# Reading a minibinder interface on a response regulator domain

The surface covered by this minibinder lay along one helix of the target, a response regulatory domain-containing protein, and reached nearby loops. It ran from acidic side chains through a hydrophobic patch to an arginine. All structures and binding outcomes here were computational predictions, with no assay behind them.

Target sequence: MSETAQDVVQKGPLTALFLDDDADILDAAELVLTRHGMRLLKAQSPEAAREKLAANAVDVLLLDLNYRRGDTSGDAGLSFLDEQMKRDAGLPVVVVTGHSGMNIAIQAMRMGAQDFVVKPWNNDRFIASIKAAMEAPRILPQAPQDLNLERSEKELVKAALNRHQFNISAAAKDLGVTRAALYRRMEKHGL

Starting binder: SNLSPGDESPEERRRGTVAYLRRRLAEYEAQGLSPAQVEAKFLRLAELVPEEISPESVMEFLAQ

Predicted complex (target, then binder):
Amino acid sequence: MSETAQDVVQKGPLTALFLDDDADILDAAELVLTRHGMRLLKAQSPEAAREKLAANAVDVLLLDLNYRRGDTSGDAGLSFLDEQMKRDAGLPVVVVTGHSGMNIAIQAMRMGAQDFVVKPWNNDRFIASIKAAMEAPRILPQAPQDLNLERSEKELVKAALNRHQFNISAAAKDLGVTRAALYRRMEKHGL
Amino acid sequence: SNLSPGDESPEERRRGTVAYLRRRLAEYEAQGLSPAQVEAKFLRLAELVPEEISPESVMEFLAQ
């Protein structure tokens, strides 16, 4: 009581909203975020997520692409992402998924998601992805100054393929890899 | 400067875990979960975030 009058204006905690139909995943994420000074709002349906977005100041959306049990296509998650980007493209989105292949994650990234994380996650990487998304809500196209190996590899592969009009031999030579290695990297990145 | 969330001692970390489990227990009980369901939830949590909670710490908490 006696010391509170001298403190500077308090800032509320950074708030994430996580849409995932698995309550156990949501509870696990809440523990991790709370230990790092963040608040987690939990939603098990797109309707609940919309309600919480309307009622709260949310700093990052964590989105499971397969939030319907048994649905491995990711269509529902991608549809929600599309809707959300049309509603508010300034809200950073991190995809959190346990089953989707690289193709589904790449589609989400093309639609404006900032990053993706695979369940079950490593806590430090999970938190780092969330913080990075909030700090850089718009990804600017840049030369390879990004030290993330997977993102840098994907962009270099895309650039080489585009430069050589998808001539695989020329692109592979430009990248310094074999044709077989280039095909593997294309498959890895859903290209 | 007196407190830093990043410099928890092992004992402070343990107390934080117990406080979290106590809060979560109250929430699960308010939802009507049985003791067996609560145990399953906590063990699932330990499986999902092993860096934060161990099965041993879950069982120790529940034994109190």

Each candidate was made from, and compared with, the parent sequence, meaning the best design up to that point. Replacements always refer to the binder.

## Candidate 1

The pair p.Arg44Gln/p.Leu48Ile ranked far worse than the parent sequence. In the binder's second helix, Arg44 had rested against target Asp24, and Leu48 against target Asp24, Ile25 and Ala28. The variant could not be placed reliably. Lost charge or isoleucine's different branching might have been responsible.

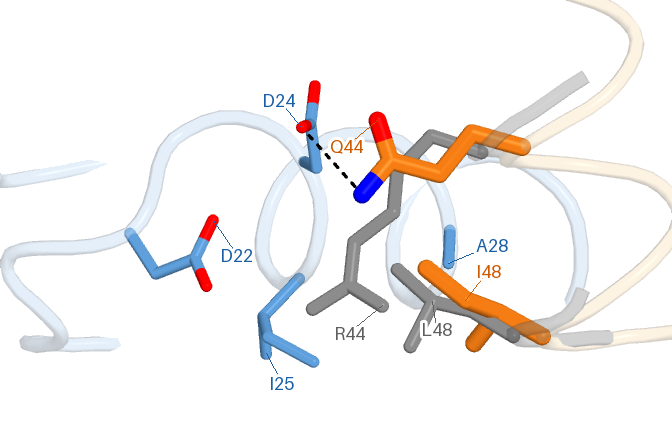
p.Arg44Gln/p.Leu48Ile beside target Asp22, Asp24, Ile25 and Ala28, with old side chains gray, new ones orange and target residues blue. Each close-up shows one of several predicted models, with close polar atoms joined by dashes; the text goes by what most predictions agree on, which may be fewer bonds.

## Candidate 2

With p.Glu52Lys/p.Ile53Met, the design ranked much worse. Binder loop residue Glu52 had formed a salt bridge with target Arg35 and a hydrogen bond with Asn123, and both it and Ile53 had touched target Leu31. No dependable binding mode emerged. Lysine may have repelled Arg35, although methionine's effect was not separated.

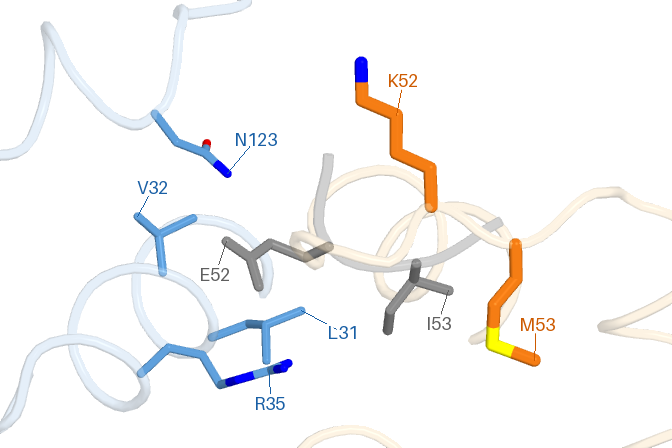
p.Glu52Lys/p.Ile53Met, laid onto the earlier pose, near target Leu31, Val32, Arg35 and Asn123.

## Candidate 3

Combining p.Arg24Thr/p.Leu48Gln gave a far worse ranking. Arg24, in the binder's first helix, had made salt bridges to target Asp27 and Glu30. Threonine removed that charge while glutamine put a polar group in place of Leu48's hydrophobic tip. The resulting pose was uncertain, and either change could have contributed.

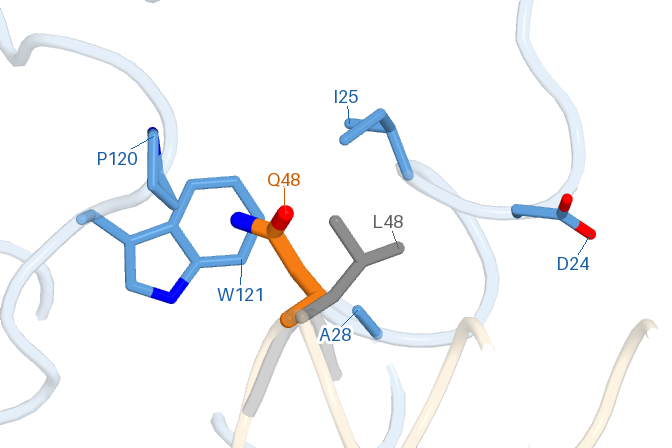
The p.Leu48Gln replacement with target Asp24, Ile25, Ala28, Pro120 and Trp121.

## Candidate 4

The replacements p.Glu52Leu/p.Ile53Arg ranked far below the parent sequence, with no trustworthy placement. Leucine could not reproduce Glu52's bonds to target Arg35 and Asn123, and arginine brought charge to a position that had met target Leu31. Both were plausible mismatches.

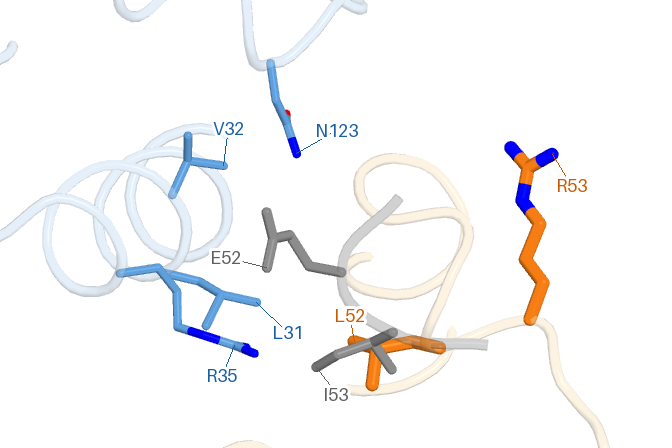
p.Glu52Leu/p.Ile53Arg, overlaid on the earlier pose, with target Leu31, Val32, Arg35 and Asn123.

## Candidate 5

A much worse ranking followed p.Val49His/p.Glu51Thr. In the binder's loop, Val49 had nestled against target Ala28, Val32 and Trp121, while Glu51 had hydrogen-bonded to target Asn122 and Asn123. The model found no convincing arrangement. Histidine may have been too bulky and polar, or threonine too short.

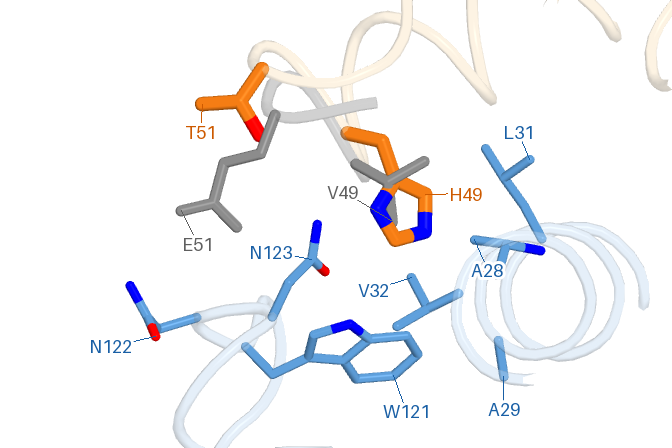
p.Val49His/p.Glu51Thr among target Ala28, Ala29, Leu31, Val32, Trp121, Asn122 and Asn123.

## Candidate 6

The pair p.Thr17Ser/p.Tyr20Phe ranked about level with the parent sequence and was not kept. In the first helix, Ser17 only grazed target Arg35, to which Thr17 had hydrogen-bonded. Phe20 lost tyrosine's hydrogen bond to the target's Asp27 backbone but still covered Leu31. Both bonds appeared dispensable, unless opposing effects had cancelled.

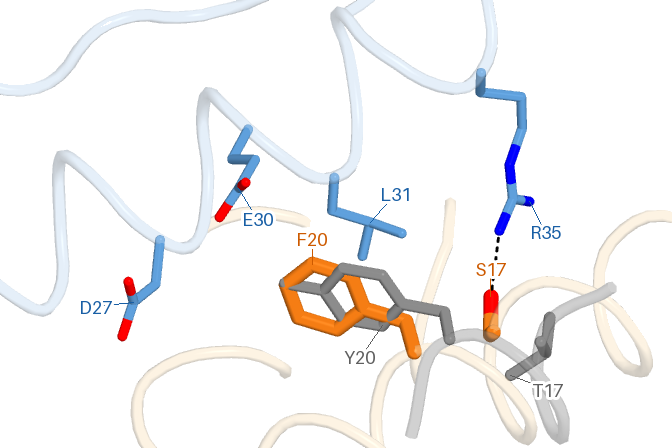
p.Thr17Ser/p.Tyr20Phe facing target Asp27, Glu30, Leu31 and Arg35.

## Candidate 7

On its own, p.Arg24Met ranked better. Arginine had paired with target Asp27 and Glu30 but also sat close to the positive Lys42 of the target. Methionine merely brushed all three. Relief of that repulsion may have outweighed the salt bridges, which often contribute little when exposed to water. This candidate became the parent sequence.

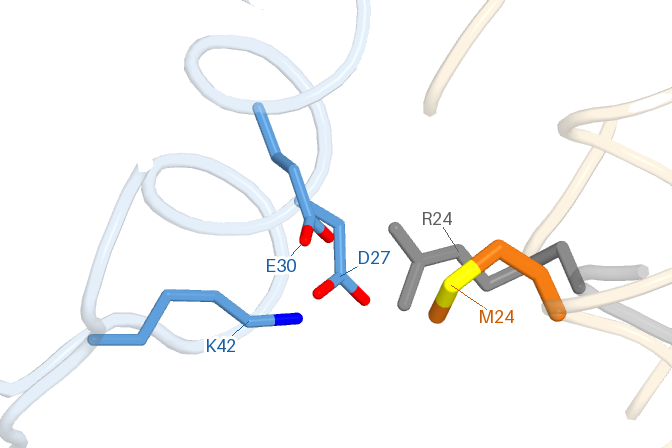
p.Arg24Met near target Asp27, Glu30 and Lys42.

## Candidate 8

Adding p.Pro10Asp/p.Tyr20Phe ranked the design better, and both were carried forward. Phe20 gave up hydrogen bonds to target Glu30 and the Asp27 backbone but still lay against Glu30 and Leu31. Binder Met24 now settled against target Asp27. Position 10 had no lasting target contact with either residue, though aspartate can stabilize the start of a helix. Neither replacement could be credited alone.

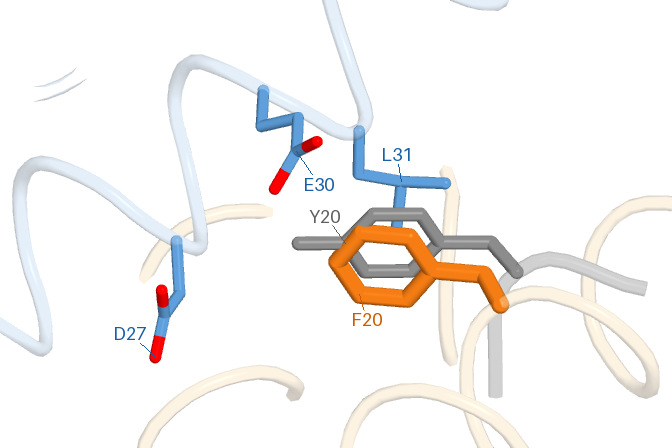
The p.Tyr20Phe replacement against target Asp27, Glu30 and Leu31.

## Candidate 9

The design ranked far worse with p.Phe20Glu/p.Glu27His. Glu20 touched target Leu31 and Thr34 but left Glu30, and binder Glu52 lost its contact with Leu31. His27 skimmed target Asp27 and Lys42, whereas Glu27 had skimmed only Lys42. Exchanging an aromatic ring for an acid near Glu30 was the likelier cause, though it was not isolated.

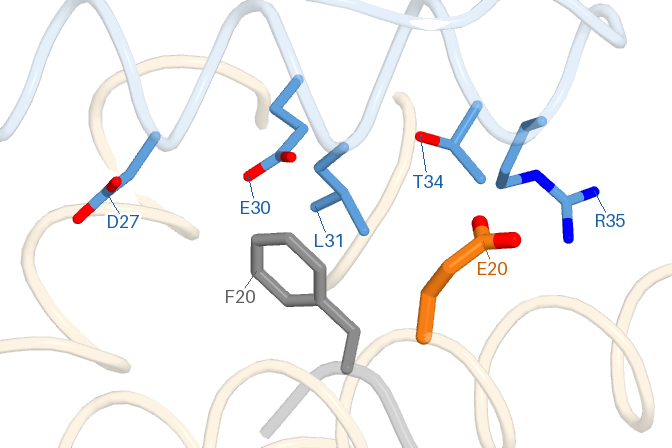
The p.Phe20Glu replacement with target Asp27, Glu30, Leu31, Thr34 and Arg35.

## Candidate 10

The charge reversal p.Arg13Glu left the ranking essentially unchanged. Arg13, in the first helix, had leaned on target Arg35 despite their like charges and made a backbone hydrogen bond to it. Glu13 stayed in contact, exchanging that bond for a salt bridge. The more complementary charge brought no evident benefit, and Arg13 remained.

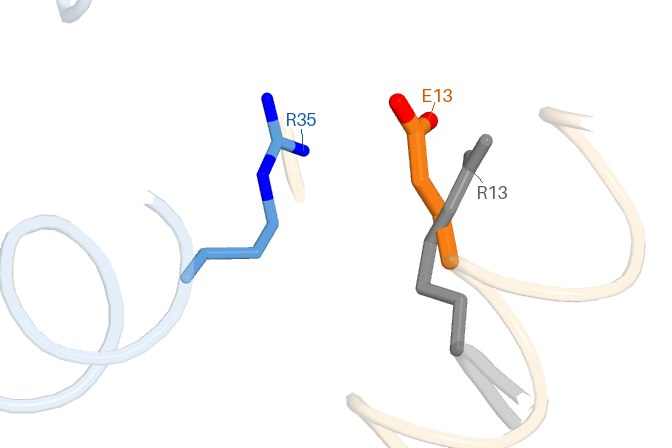
p.Arg13Glu beside target Arg35.

## Candidate 11

Together, p.Lys41Met/p.Arg44Lys ranked much worse. In the current parent sequence, both second-helix residues had formed salt bridges with target Asp24. Methionine removed one charge and lysine shortened the reach of the other, which may explain why no reliable complex was predicted.

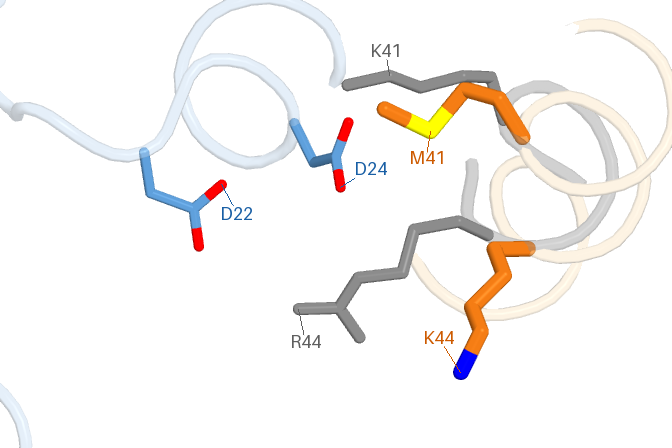
p.Lys41Met/p.Arg44Lys, laid onto the earlier pose, near target Asp22 and Asp24.

## Candidate 12

For p.Glu27Asp, the ranking stayed about the same. Binder Glu27, in the first helix, had only just reached target Lys42, and the shorter aspartate made no persistent contact. That peripheral encounter seemed to matter little. The parent sequence was retained.

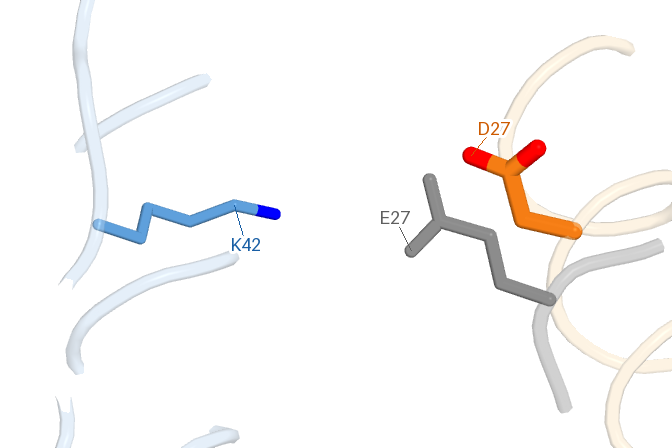
p.Glu27Asp with target Lys42.

## Candidate 13

The single replacement p.Leu48Gln ranked far worse. Leucine had spanned target Asp24, Ile25 and Ala28, whereas glutamine kept only Ala28. A polar amide apparently could not substitute for this hydrophobic fit. The same replacement might therefore have sufficed to explain candidate 3.

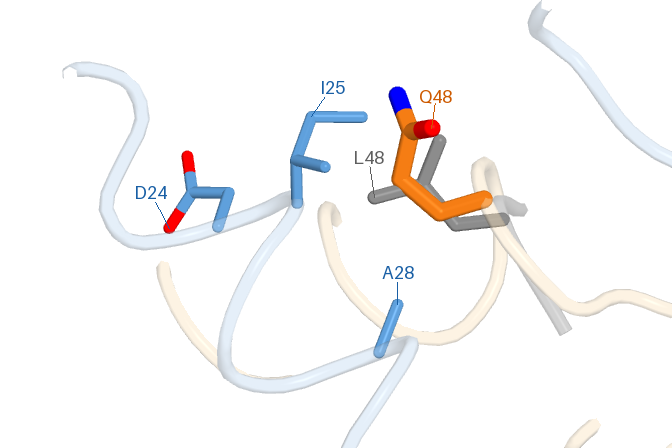
p.Leu48Gln against target Asp24, Ile25 and Ala28.

## Candidate 14

With p.Phe20Tyr/p.Arg44Leu came a much worse ranking and an uncertain pose. Tyrosine restored a hydroxyl to the ring beside target Glu30 and Leu31, while leucine removed a charged partner of target Asp24. Because earlier parent sequences had accommodated Tyr20, the loss of Arg44 was the stronger suspect.

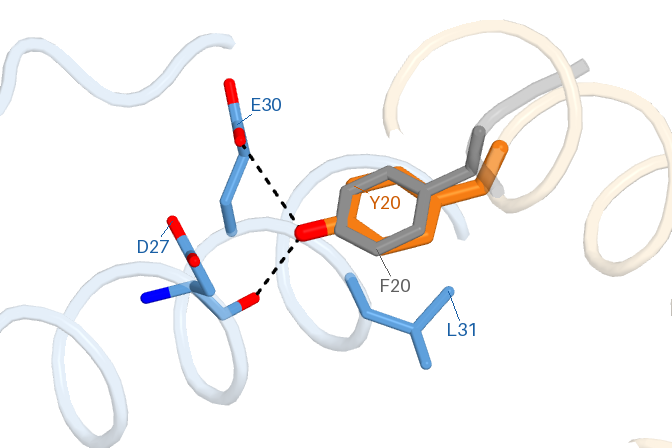
The p.Phe20Tyr replacement near target Asp27, Glu30 and Leu31.

## Candidate 15

The pair p.Phe20Asn/p.Ile53Glu ranked far worse. Both original side chains, one from the first helix and one from the loop, had covered target Leu31. The variant had no credible placement, plausibly because polar groups now faced that hydrophobic residue from both positions.

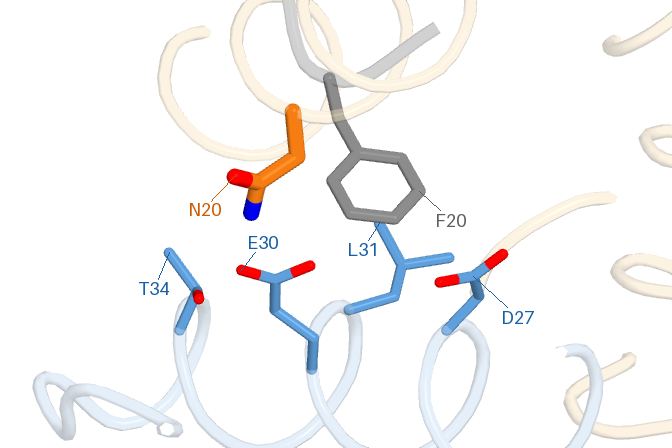
The p.Phe20Asn replacement with target Asp27, Glu30, Leu31 and Thr34.

## Candidate 16

Alone, p.Lys41Tyr ranked much worse, and its position on the target was unresolved. Tyrosine could not supply lysine's salt bridge to target Asp24. Its bulk might also have interfered, but lost positive charge was the feature shared with Met41 in candidate 11.

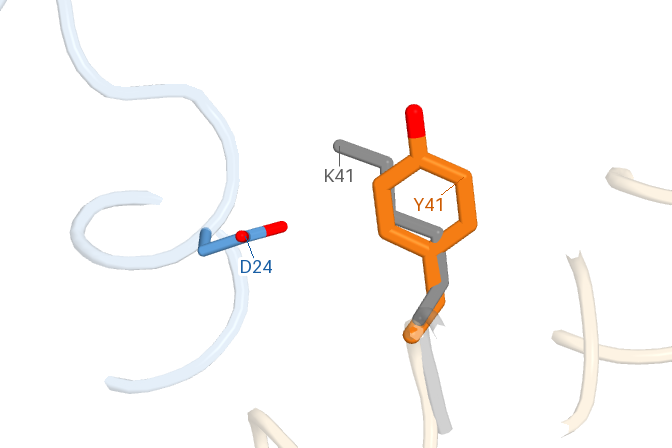
p.Lys41Tyr beside target Asp24.

## Candidate 17

Introducing p.Val49Glu ranked the design far worse. Binder Val49 had sat against target Ala28 and Val32, and no well-defined complex was found with glutamate. Burying a charge there would probably have been costly. Like histidine earlier, glutamate was larger and more polar than valine.

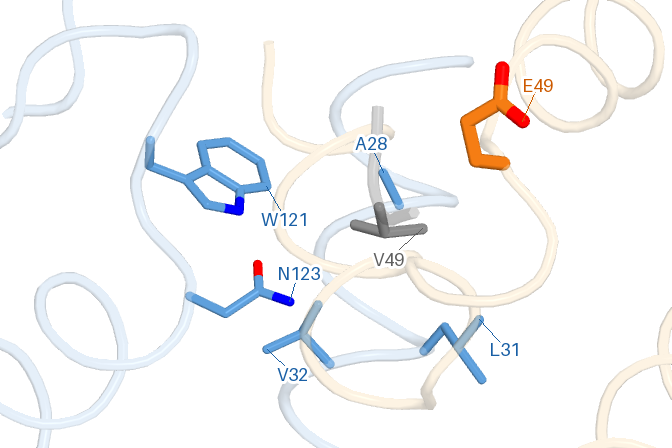
p.Val49Glu, overlaid on the earlier pose, with target Ala28, Leu31, Val32, Trp121 and Asn123.

## Candidate 18

The replacements p.Glu8Ile/p.Leu25Lys ranked better, and both were kept. Ile8, in the loop before the first helix, lightly touched target Arg35, where Glu8 had made no stable contact. Neither leucine nor lysine at position 25 in that helix engaged the target steadily. These contacts did not explain the gain.

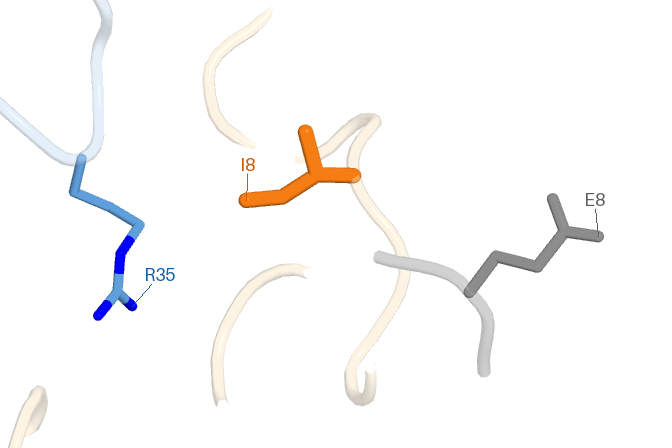
The p.Glu8Ile replacement near target Arg35, with the old binder laid onto the new pose.

## The final design

Candidate 18 was the best overall. It carried p.Glu8Ile/p.Pro10Asp/p.Tyr20Phe/p.Arg24Met/p.Leu25Lys, ranked far better than the starting binder and had a confidently predicted interface.

Final binder: SNLSPGDISDEERRRGTVAFLRRMKAEYEAQGLSPAQVEAKFLRLAELVPEEISPESVMEFLAQ

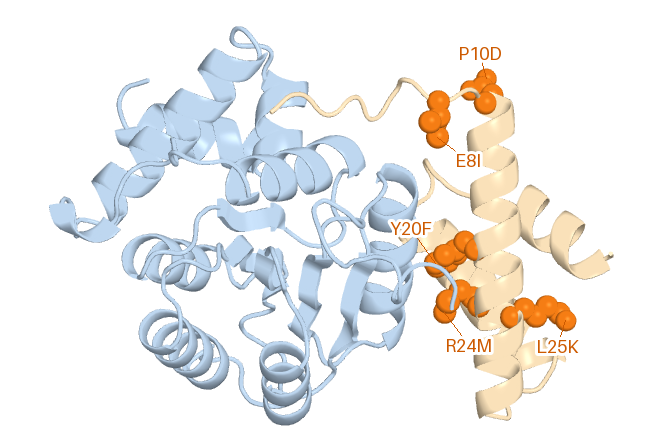
The final complex, with the target pale blue, the binder pale orange and side chains differing from the start as orange spheres.

## What this target wanted from a binder

The predictions favored hydrophobic side chains over the target's Ile25, Ala28, Leu31 and Val32. Binder Leu48 and Val49 had the clearest support, since single polar replacements at either ranked far worse. An aromatic ring at binder position 20 and Ile53 covered Leu31, with Leu45 beside Ala28.

Around this patch, the predictions favored Lys41 and Arg44 facing target Asp24, Glu52 reaching target Arg35 and Asn123, and Glu51 bonding to Asn123. Only Lys41 among these was tested alone. At binder position 24, near the target's mixed charges, neutral methionine was preferred to arginine.

The changes to avoid, by these predictions, were polar groups on the hydrophobic patch and removal of the charged partners of Asp24 or Arg35 at binder positions 41, 44 and 52. Additional salt bridges, as at binder position 13, did not guarantee stronger predicted binding.